# Shaping a nanobody against a bacterial BON domain-containing protein

Target, a bacterial BON domain-containing protein: MSQKDDDRAIAKTARGAMARSSLDISELNIVCVGGFIDLQGKVRAPRGGAGTVSVKREFEQIKVLVRSVRGVKDVRGDRVILIEAS

Starting binder, a nanobody of 124 residues: QVQLQESGGGLVQAGGSLRLSCAASEHSFIIFGEGWFRQAPGKEREFVAAINLVDGSTYYADSVKGRFTISRDNAKRTQYLQMSSLKPEDTAVYYCAATKTNSDRFRLSDATYWGQGTQVTVSS

Predicted starting complex, target first:
């Protein structure tokens, strides 16, 4: 088993955890190297949702869930563009 | 804090099917698991089924395995309990619950948030 295989499995599980969020993550990408996750791209308010969701708060929750994935050493998402409902 | 609201309970004949829903209305706190418990008259509340929100795995009480299926609509933050092959002993108030505890099992003692419950009655 290579580190590349481990990183692929980690990224798959992390993507699943992010998908269980109500946020629109269609433009969000995940990179995993050596157990370190870098989140990139955009995150938007939920489509057709009841409109009081704080994208910033929900994204912090997503990062906590991703940090809980087996094999994750740290999560970085400081360059992700958060688009609030307006 | 999370507020949970169940729906879909009712009266059904043995052998029938029913789908319960649980919608979450607020997401102020980190949730690691969601699931269902039930309580029959004169009995203690017992675990039925759960979803681990970190890895997506599902877990069932032995008494309902093969008959009940838990699922989730992520966009709606709504979980469902599909109940099939219902028996009179499934009669209970069903509660949805969520936990702030990050563990592999959703134990009754770990439940942080509860819905108000929905009655399921299975007639023979």

Residues are numbered sequentially along each chain, not by an antibody scheme. All structures and binding effects described here are computed, and none is measured.

The site is largely helical. The binder's CDR1 lies against target Q61, V64 and L65, while CDR2 reaches target R20, S68 and V69. The framework also takes part: binder R72 and N74 hydrogen-bond to the target backbone at R20 and A19, and binder R77 meets target S22 and E58. Each step makes one change to the best design so far.

## Step 1: I30M

Binder I30, in CDR1, packs against target Q61 and V64. Methionine offers a longer, unbranched side chain. The target is predicted to associate less readily with this variant than with the starting design, so I30 stays.

M30 also reaches target L65, but the backbone hydrogen bond from binder H27 to target Q61 disappears. The extra reach may come at the cost of disturbing the loop.

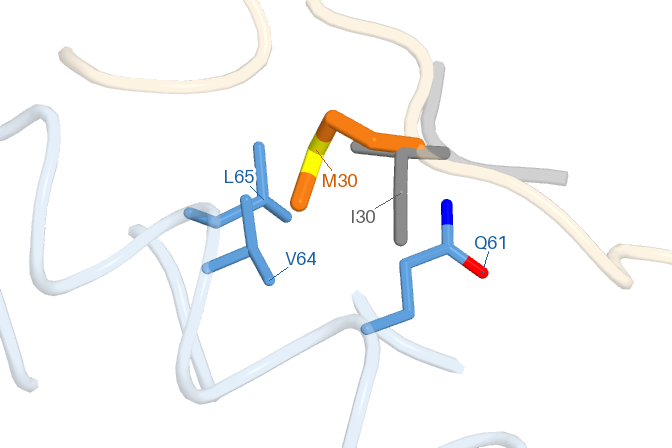
I30M beside target Q61, V64 and L65, with the old side chain in gray, the new one in orange and target residues in blue. Here and below, any dashes link polar atoms that lie close in one sampled model; some don't hold up in repeat predictions, and the text doesn't count them.

## Step 2: G56W

Binder G56, in CDR2, only grazes target R20. Replacing it with tryptophan is predicted to weaken the interaction greatly, and glycine is retained.

No reliable bound arrangement emerges, so there are no new contacts to read. The loop may need glycine's backbone freedom, or may lack room for a side chain here.

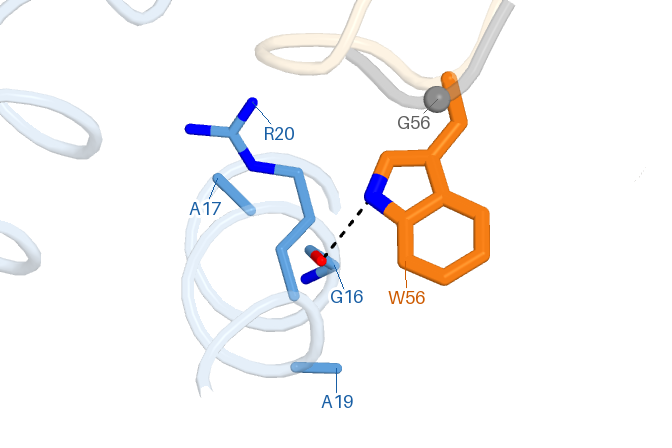
G56W with target G16, A17, A19 and R20.

## Step 3: F32H

Binder F32, in CDR1, rests on target L65. Carrying histidine instead, the nanobody is expected to be a far weaker binder than the best design so far. The change is dropped.

The model cannot place this variant with confidence. Histidine keeps a ring but is smaller and more polar, which probably makes it a poor partner for leucine.

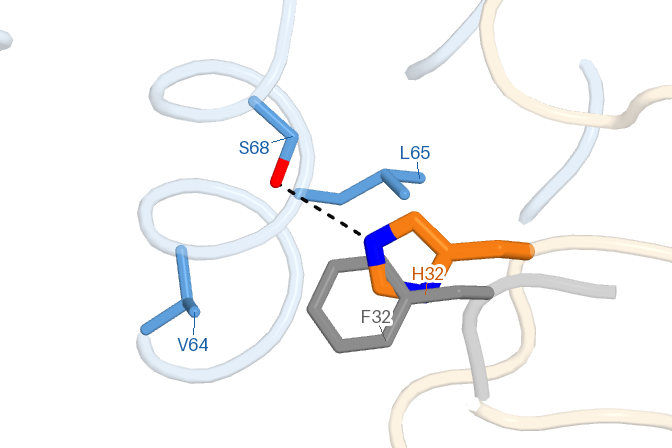
F32H with target V64, L65 and S68.

## Step 4: H27R

Binder H27, in CDR1, hydrogen-bonds through its backbone to target Q61. The binder with H27R is predicted to outbind the best design so far, and it takes over that role.

R27 only brushes target R57 and Q61, and the backbone bond is absent, so the contacts do not explain the gain. A long-range attraction to target E58 is possible, but no salt bridge appears.

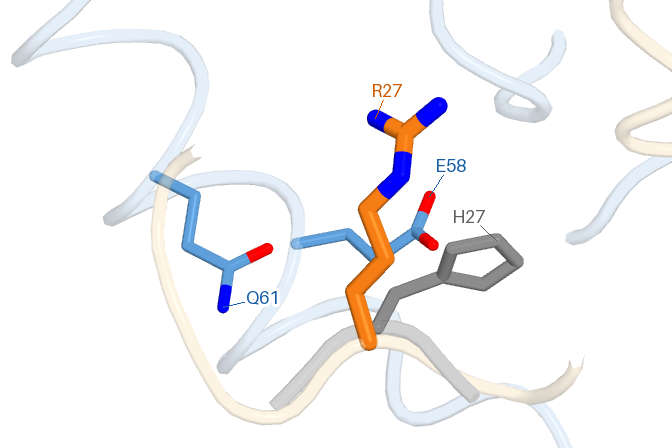
H27R with target E58 and Q61.

## Step 5: I30F

Binder I30 still sits on target Q61 and V64, and this change puts an aromatic ring in its place. The variant is predicted to bind less readily than the best design so far and is set aside.

F30 touches the same residues. A rigid ring probably fits this helix surface less comfortably, and its bulk brings no new partner.

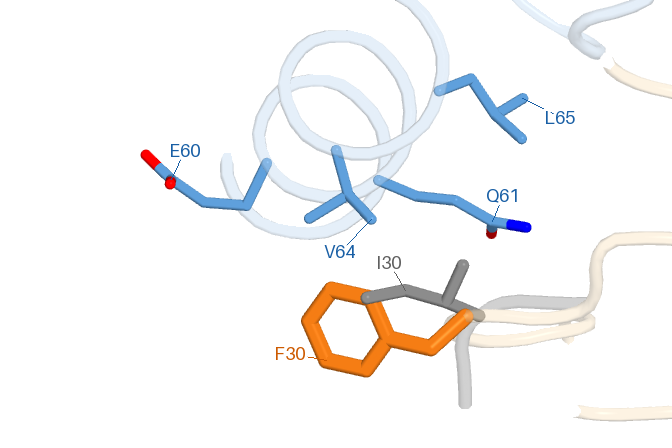
I30F with target E60, Q61, V64 and L65.

## Step 6: F29V

In the best design so far, binder F29 of CDR1 makes only glancing contact with target Q61. Shrinking it to valine strengthens the predicted interaction, and F29V is carried forward alongside H27R.

V29 touches the target just as lightly, but the backbone of binder R27 now hydrogen-bonds to target Q61. The benefit seems indirect: removing a large ring may let the loop settle against the helix.

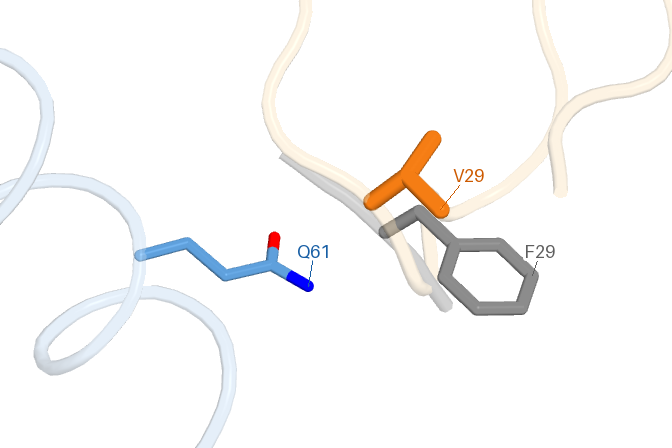
F29V with target Q61.

## Step 7: N102Q

Binder N102, in CDR3, lies just within reach of target S68. With the longer glutamine, the predicted binding is about the same as that of the best design so far, so N102 remains.

Q102 does form a hydrogen bond to target S68. Such a bond may add little because it replaces bonds to water and restrains a flexible side chain.

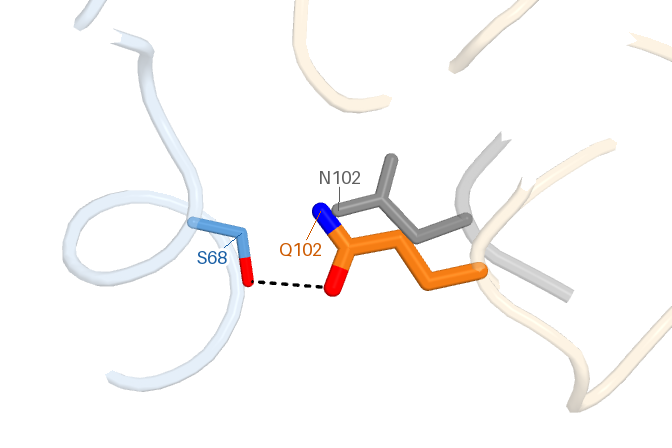
N102Q with target S68.

## Step 8: I30V

Binder I30 now packs against target Q61, V64 and L65. Valine keeps its branch at the beta carbon but is one carbon smaller. The binder with I30V is predicted to outperform the best design so far, and the change joins H27R and F29V.

V30 keeps the same partners. In the framework, binder A75 gains a backbone-to-backbone hydrogen bond with target A50, while binder R77 loses its salt bridge to target E58. The smaller side chain may allow the whole nanobody to seat slightly differently.

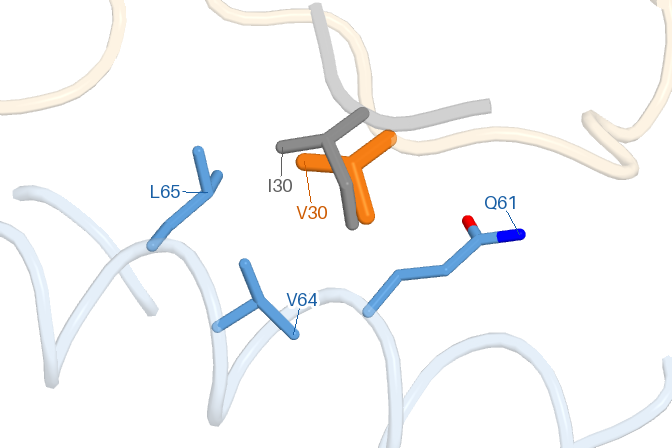
I30V with target Q61, V64 and L65.

## Step 9: V30L

Binder V30 covers target Q61, V64 and L65. Leucine adds a carbon and moves the branch outward. The target is predicted to associate far less readily with this variant, so valine stays.

L30 has the same neighbors, but the backbone bonds from binder R27 to target Q61 and from binder A75 to target A50 vanish. Binder S28 bonds to target Q61 instead, and the R77 salt bridge returns. Shape evidently matters here, perhaps because it sets how the rest of the binder lies.

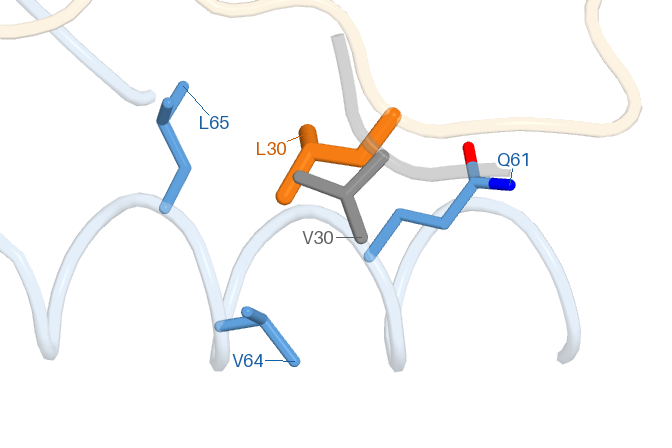
V30L with target Q61, V64 and L65.

## Step 10: F32D

This change replaces binder F32, which packs on target L65, with a short acidic side chain. It sharply weakens the predicted interaction and is not kept.

No dependable structure of the complex results. Aspartate probably cannot cover the leucine, and burying its charge would be costly.

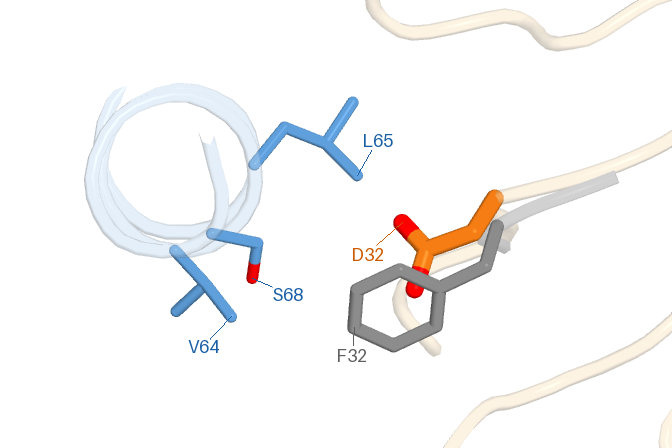
F32D, laid onto the earlier design's pose, with target V64, L65 and S68.

## Step 11: E26H

Binder E26, in CDR1, packs on target V53 and hydrogen-bonds to the backbone of target S54. Carrying E26H, the nanobody is expected to be a weaker binder than the best design so far, which therefore stands.

H26 still touches target V53 but loses the hydrogen bond. Binder N74 gains contact with target A19, and binder R77 with target S22 and E58, without making up the difference. An acidic group seems to suit this spot better.

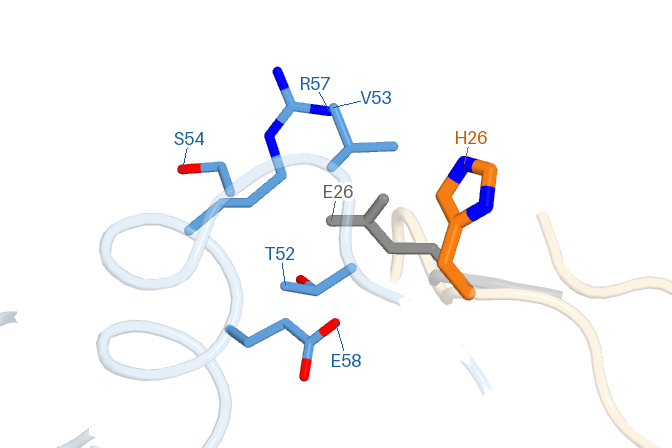
E26H with target T52, V53, S54, R57 and E58.

## Step 12: V54L

Binder V54, in CDR2, packs on target S68 and V69, and its backbone hydrogen-bonds to target R20. The binder with V54L is predicted to fall far short of the best design so far and is discarded.

L54 keeps the backbone bond and target S68 but trades target V69 for L65. Meanwhile, binder E26 comes close to the like-charged target E58. The longer side chain may fit poorly enough to shift the binder.

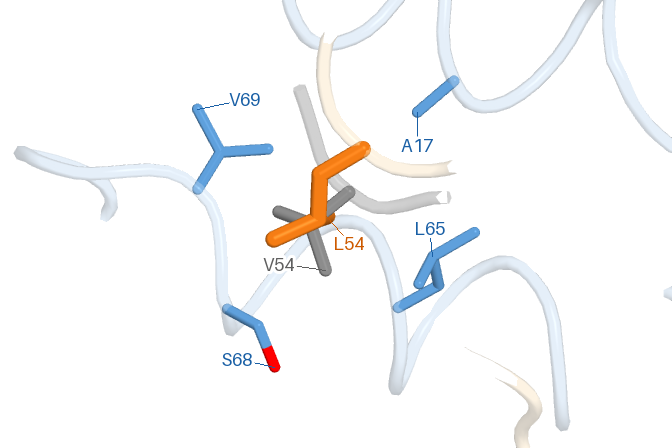
V54L with target A17, L65, S68 and V69.

## Step 13: G56Q

Binder G56 has only slight contact with target R20, and glutamine gives it a flexible polar side chain. This variant is predicted to bind much less readily than the best design so far. Glycine stays.

Q56 packs on target G16 and R20, but binder L53 and V54 lose their backbone hydrogen bonds to that arginine. Binder E26 also leaves target V53 and approaches target E58. Together with G56W, this suggests that a side chain here disrupts the way CDR2 holds target R20.

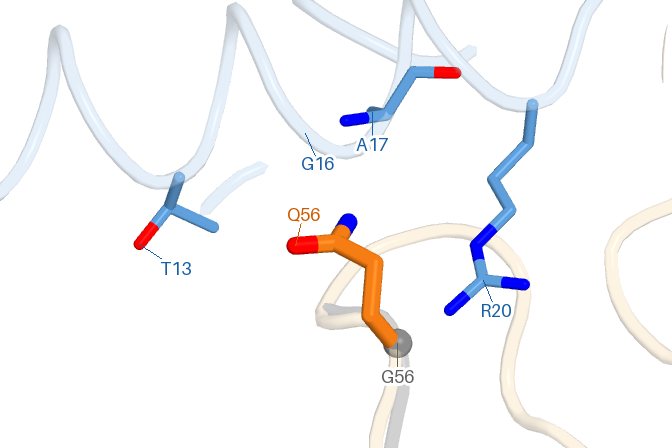
G56Q with target T13, G16, A17 and R20.

## Step 14: S28T

Binder S28, in CDR1, skims target R57 and Q61. Adding a methyl group to make threonine leaves the predicted interaction essentially unchanged, and serine is retained.

T28 packs on target R57, and binder R77 regains its salt bridge with target E58. Neither contact appears to be worth much overall.

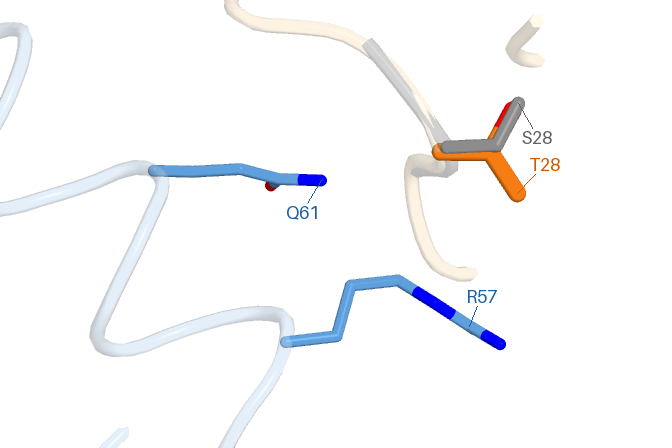
S28T with target R57 and Q61.

## Step 15: F32E

Binder F32, the partner of target L65, now becomes glutamate, which reaches farther than aspartate. The result is expected to be a far weaker binder than the best design so far, so F32 remains.

Again the bound arrangement is too uncertain to interpret. All the polar replacements fare alike, which points to a need for a large nonpolar side chain.

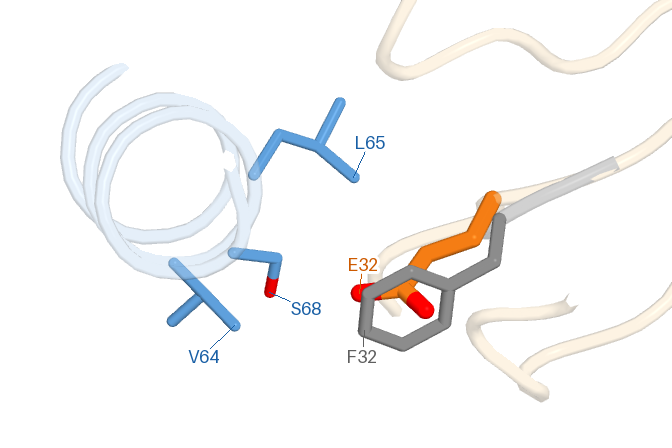
F32E, laid onto the earlier design's pose, with target V64, L65 and S68.

## Step 16: E26D

Binder E26 contacts target V53 and the backbone of target S54. Aspartate keeps the charge on a shorter arm. The binder with E26D roughly matches the best design so far in predicted binding and does not replace it.

D26 gives up those contacts for a salt bridge with target R57, while lying near the like-charged target E58. The gains and losses plausibly cancel. Either acid finds a polar partner here, which histidine does not.

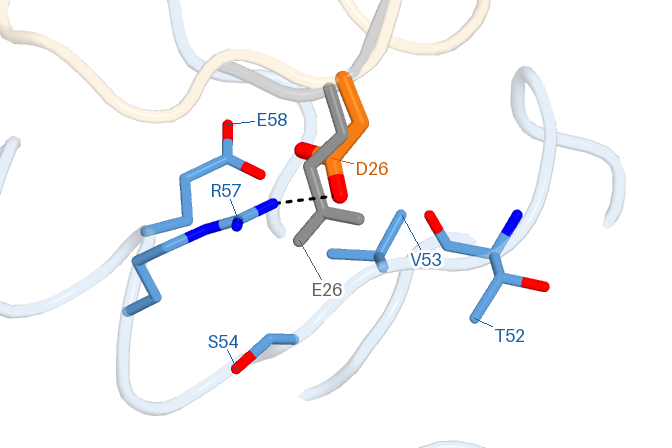
E26D with target T52, V53, S54, R57 and E58.

## Step 17: D55W

Binder D55, in CDR2, lightly touches target T13 and R20. The target is predicted to associate less readily with the D55W variant than with the best design so far, and aspartate is kept.

W55 packs on target T13, V69 and R70, but neighboring binder V54 loses contact with target S68. The ring may displace existing packing, and removing a negative charge near target arginines may also cost something.

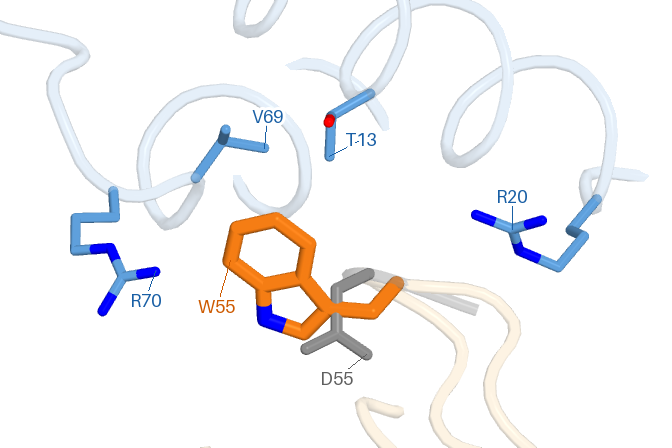
D55W with target T13, R20, V69 and R70.

## Step 18: V30Y

Binder V30, on target Q61, V64 and L65, is exchanged for tyrosine. The change greatly weakens the predicted interaction and is not adopted.

Y30 loses target L65, and binder A75 loses its bond to target A50. Binder V29 gains a backbone bond to target Q61 and binder F32 reaches target V64, suggesting that CDR1 shifts to accommodate the ring.

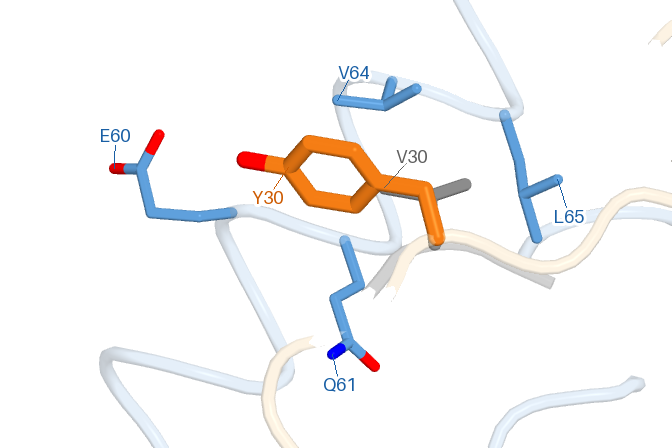
V30Y with target E60, Q61, V64 and L65.

## Step 19: V30F

Phenylalanine puts a ring without the hydroxyl in place of binder V30, again at target Q61, V64 and L65. Carrying V30F, the nanobody is expected to bind far more weakly than the best design so far. Valine stays.

F30 packs on target E60, Q61 and V64, away from L65. The backbone bond to target Q61 passes from binder R27 to I31, while R27 forms a salt bridge with target E58 and binder F32 reaches target V64. Since both rings fare poorly, bulk is a likelier cause than the hydroxyl.

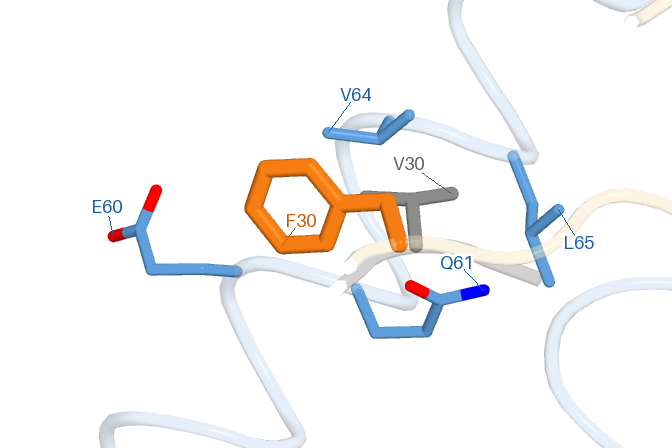
V30F with target E60, Q61, V64 and L65.

## The resulting design

The best design overall is the one from step 8: QVQLQESGGGLVQAGGSLRLSCAASERSVVIFGEGWFRQAPGKEREFVAAINLVDGSTYYADSVKGRFTISRDNAKRTQYLQMSSLKPEDTAVYYCAATKTNSDRFRLSDATYWGQGTQVTVSS

It carries H27R, F29V and I30V, all in CDR1. It is predicted to bind far better than the starting design, and its interface is modelled with confidence.

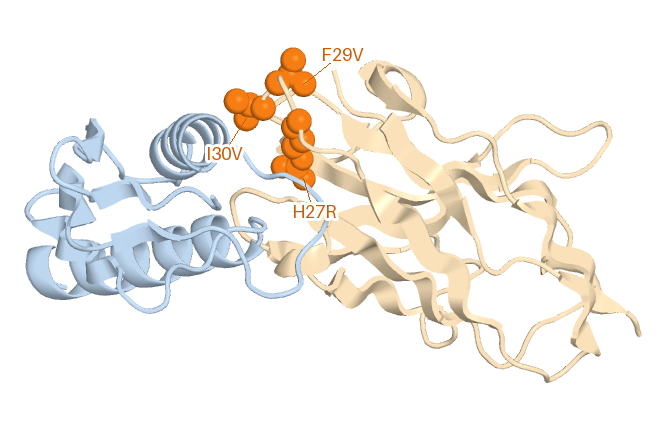
The whole final complex, with the target in pale blue, the binder in pale orange and side chains that differ from the start as orange spheres.

## What this target wants from a binder

The predictions favor a close nonpolar fit against target Q61, V64 and L65. Binder position 30 does best with small, beta-branched valine, and position 32 with phenylalanine rather than a polar or charged residue. Arginine at 27 and valine at 29 help, although their side chains touch the target little. At binder position 26, either acid serves.

Target R20 is the other anchor, held by the backbone of binder L53 and V54 and by framework R72 and N74, with binder A75 bonding to target A50 nearby. The predictions favor keeping valine at binder position 54, against target S68 and V69, along with aspartate at 55 and glycine at 56.

The changes to avoid are added bulk at binder positions 30 and 54 to 56, and polarity at 32. Extra contacts alone are a poor guide: on this target, the computed gains come with preserving the central packing and, in CDR1, trimming side chains so that the backbone can make its hydrogen bonds.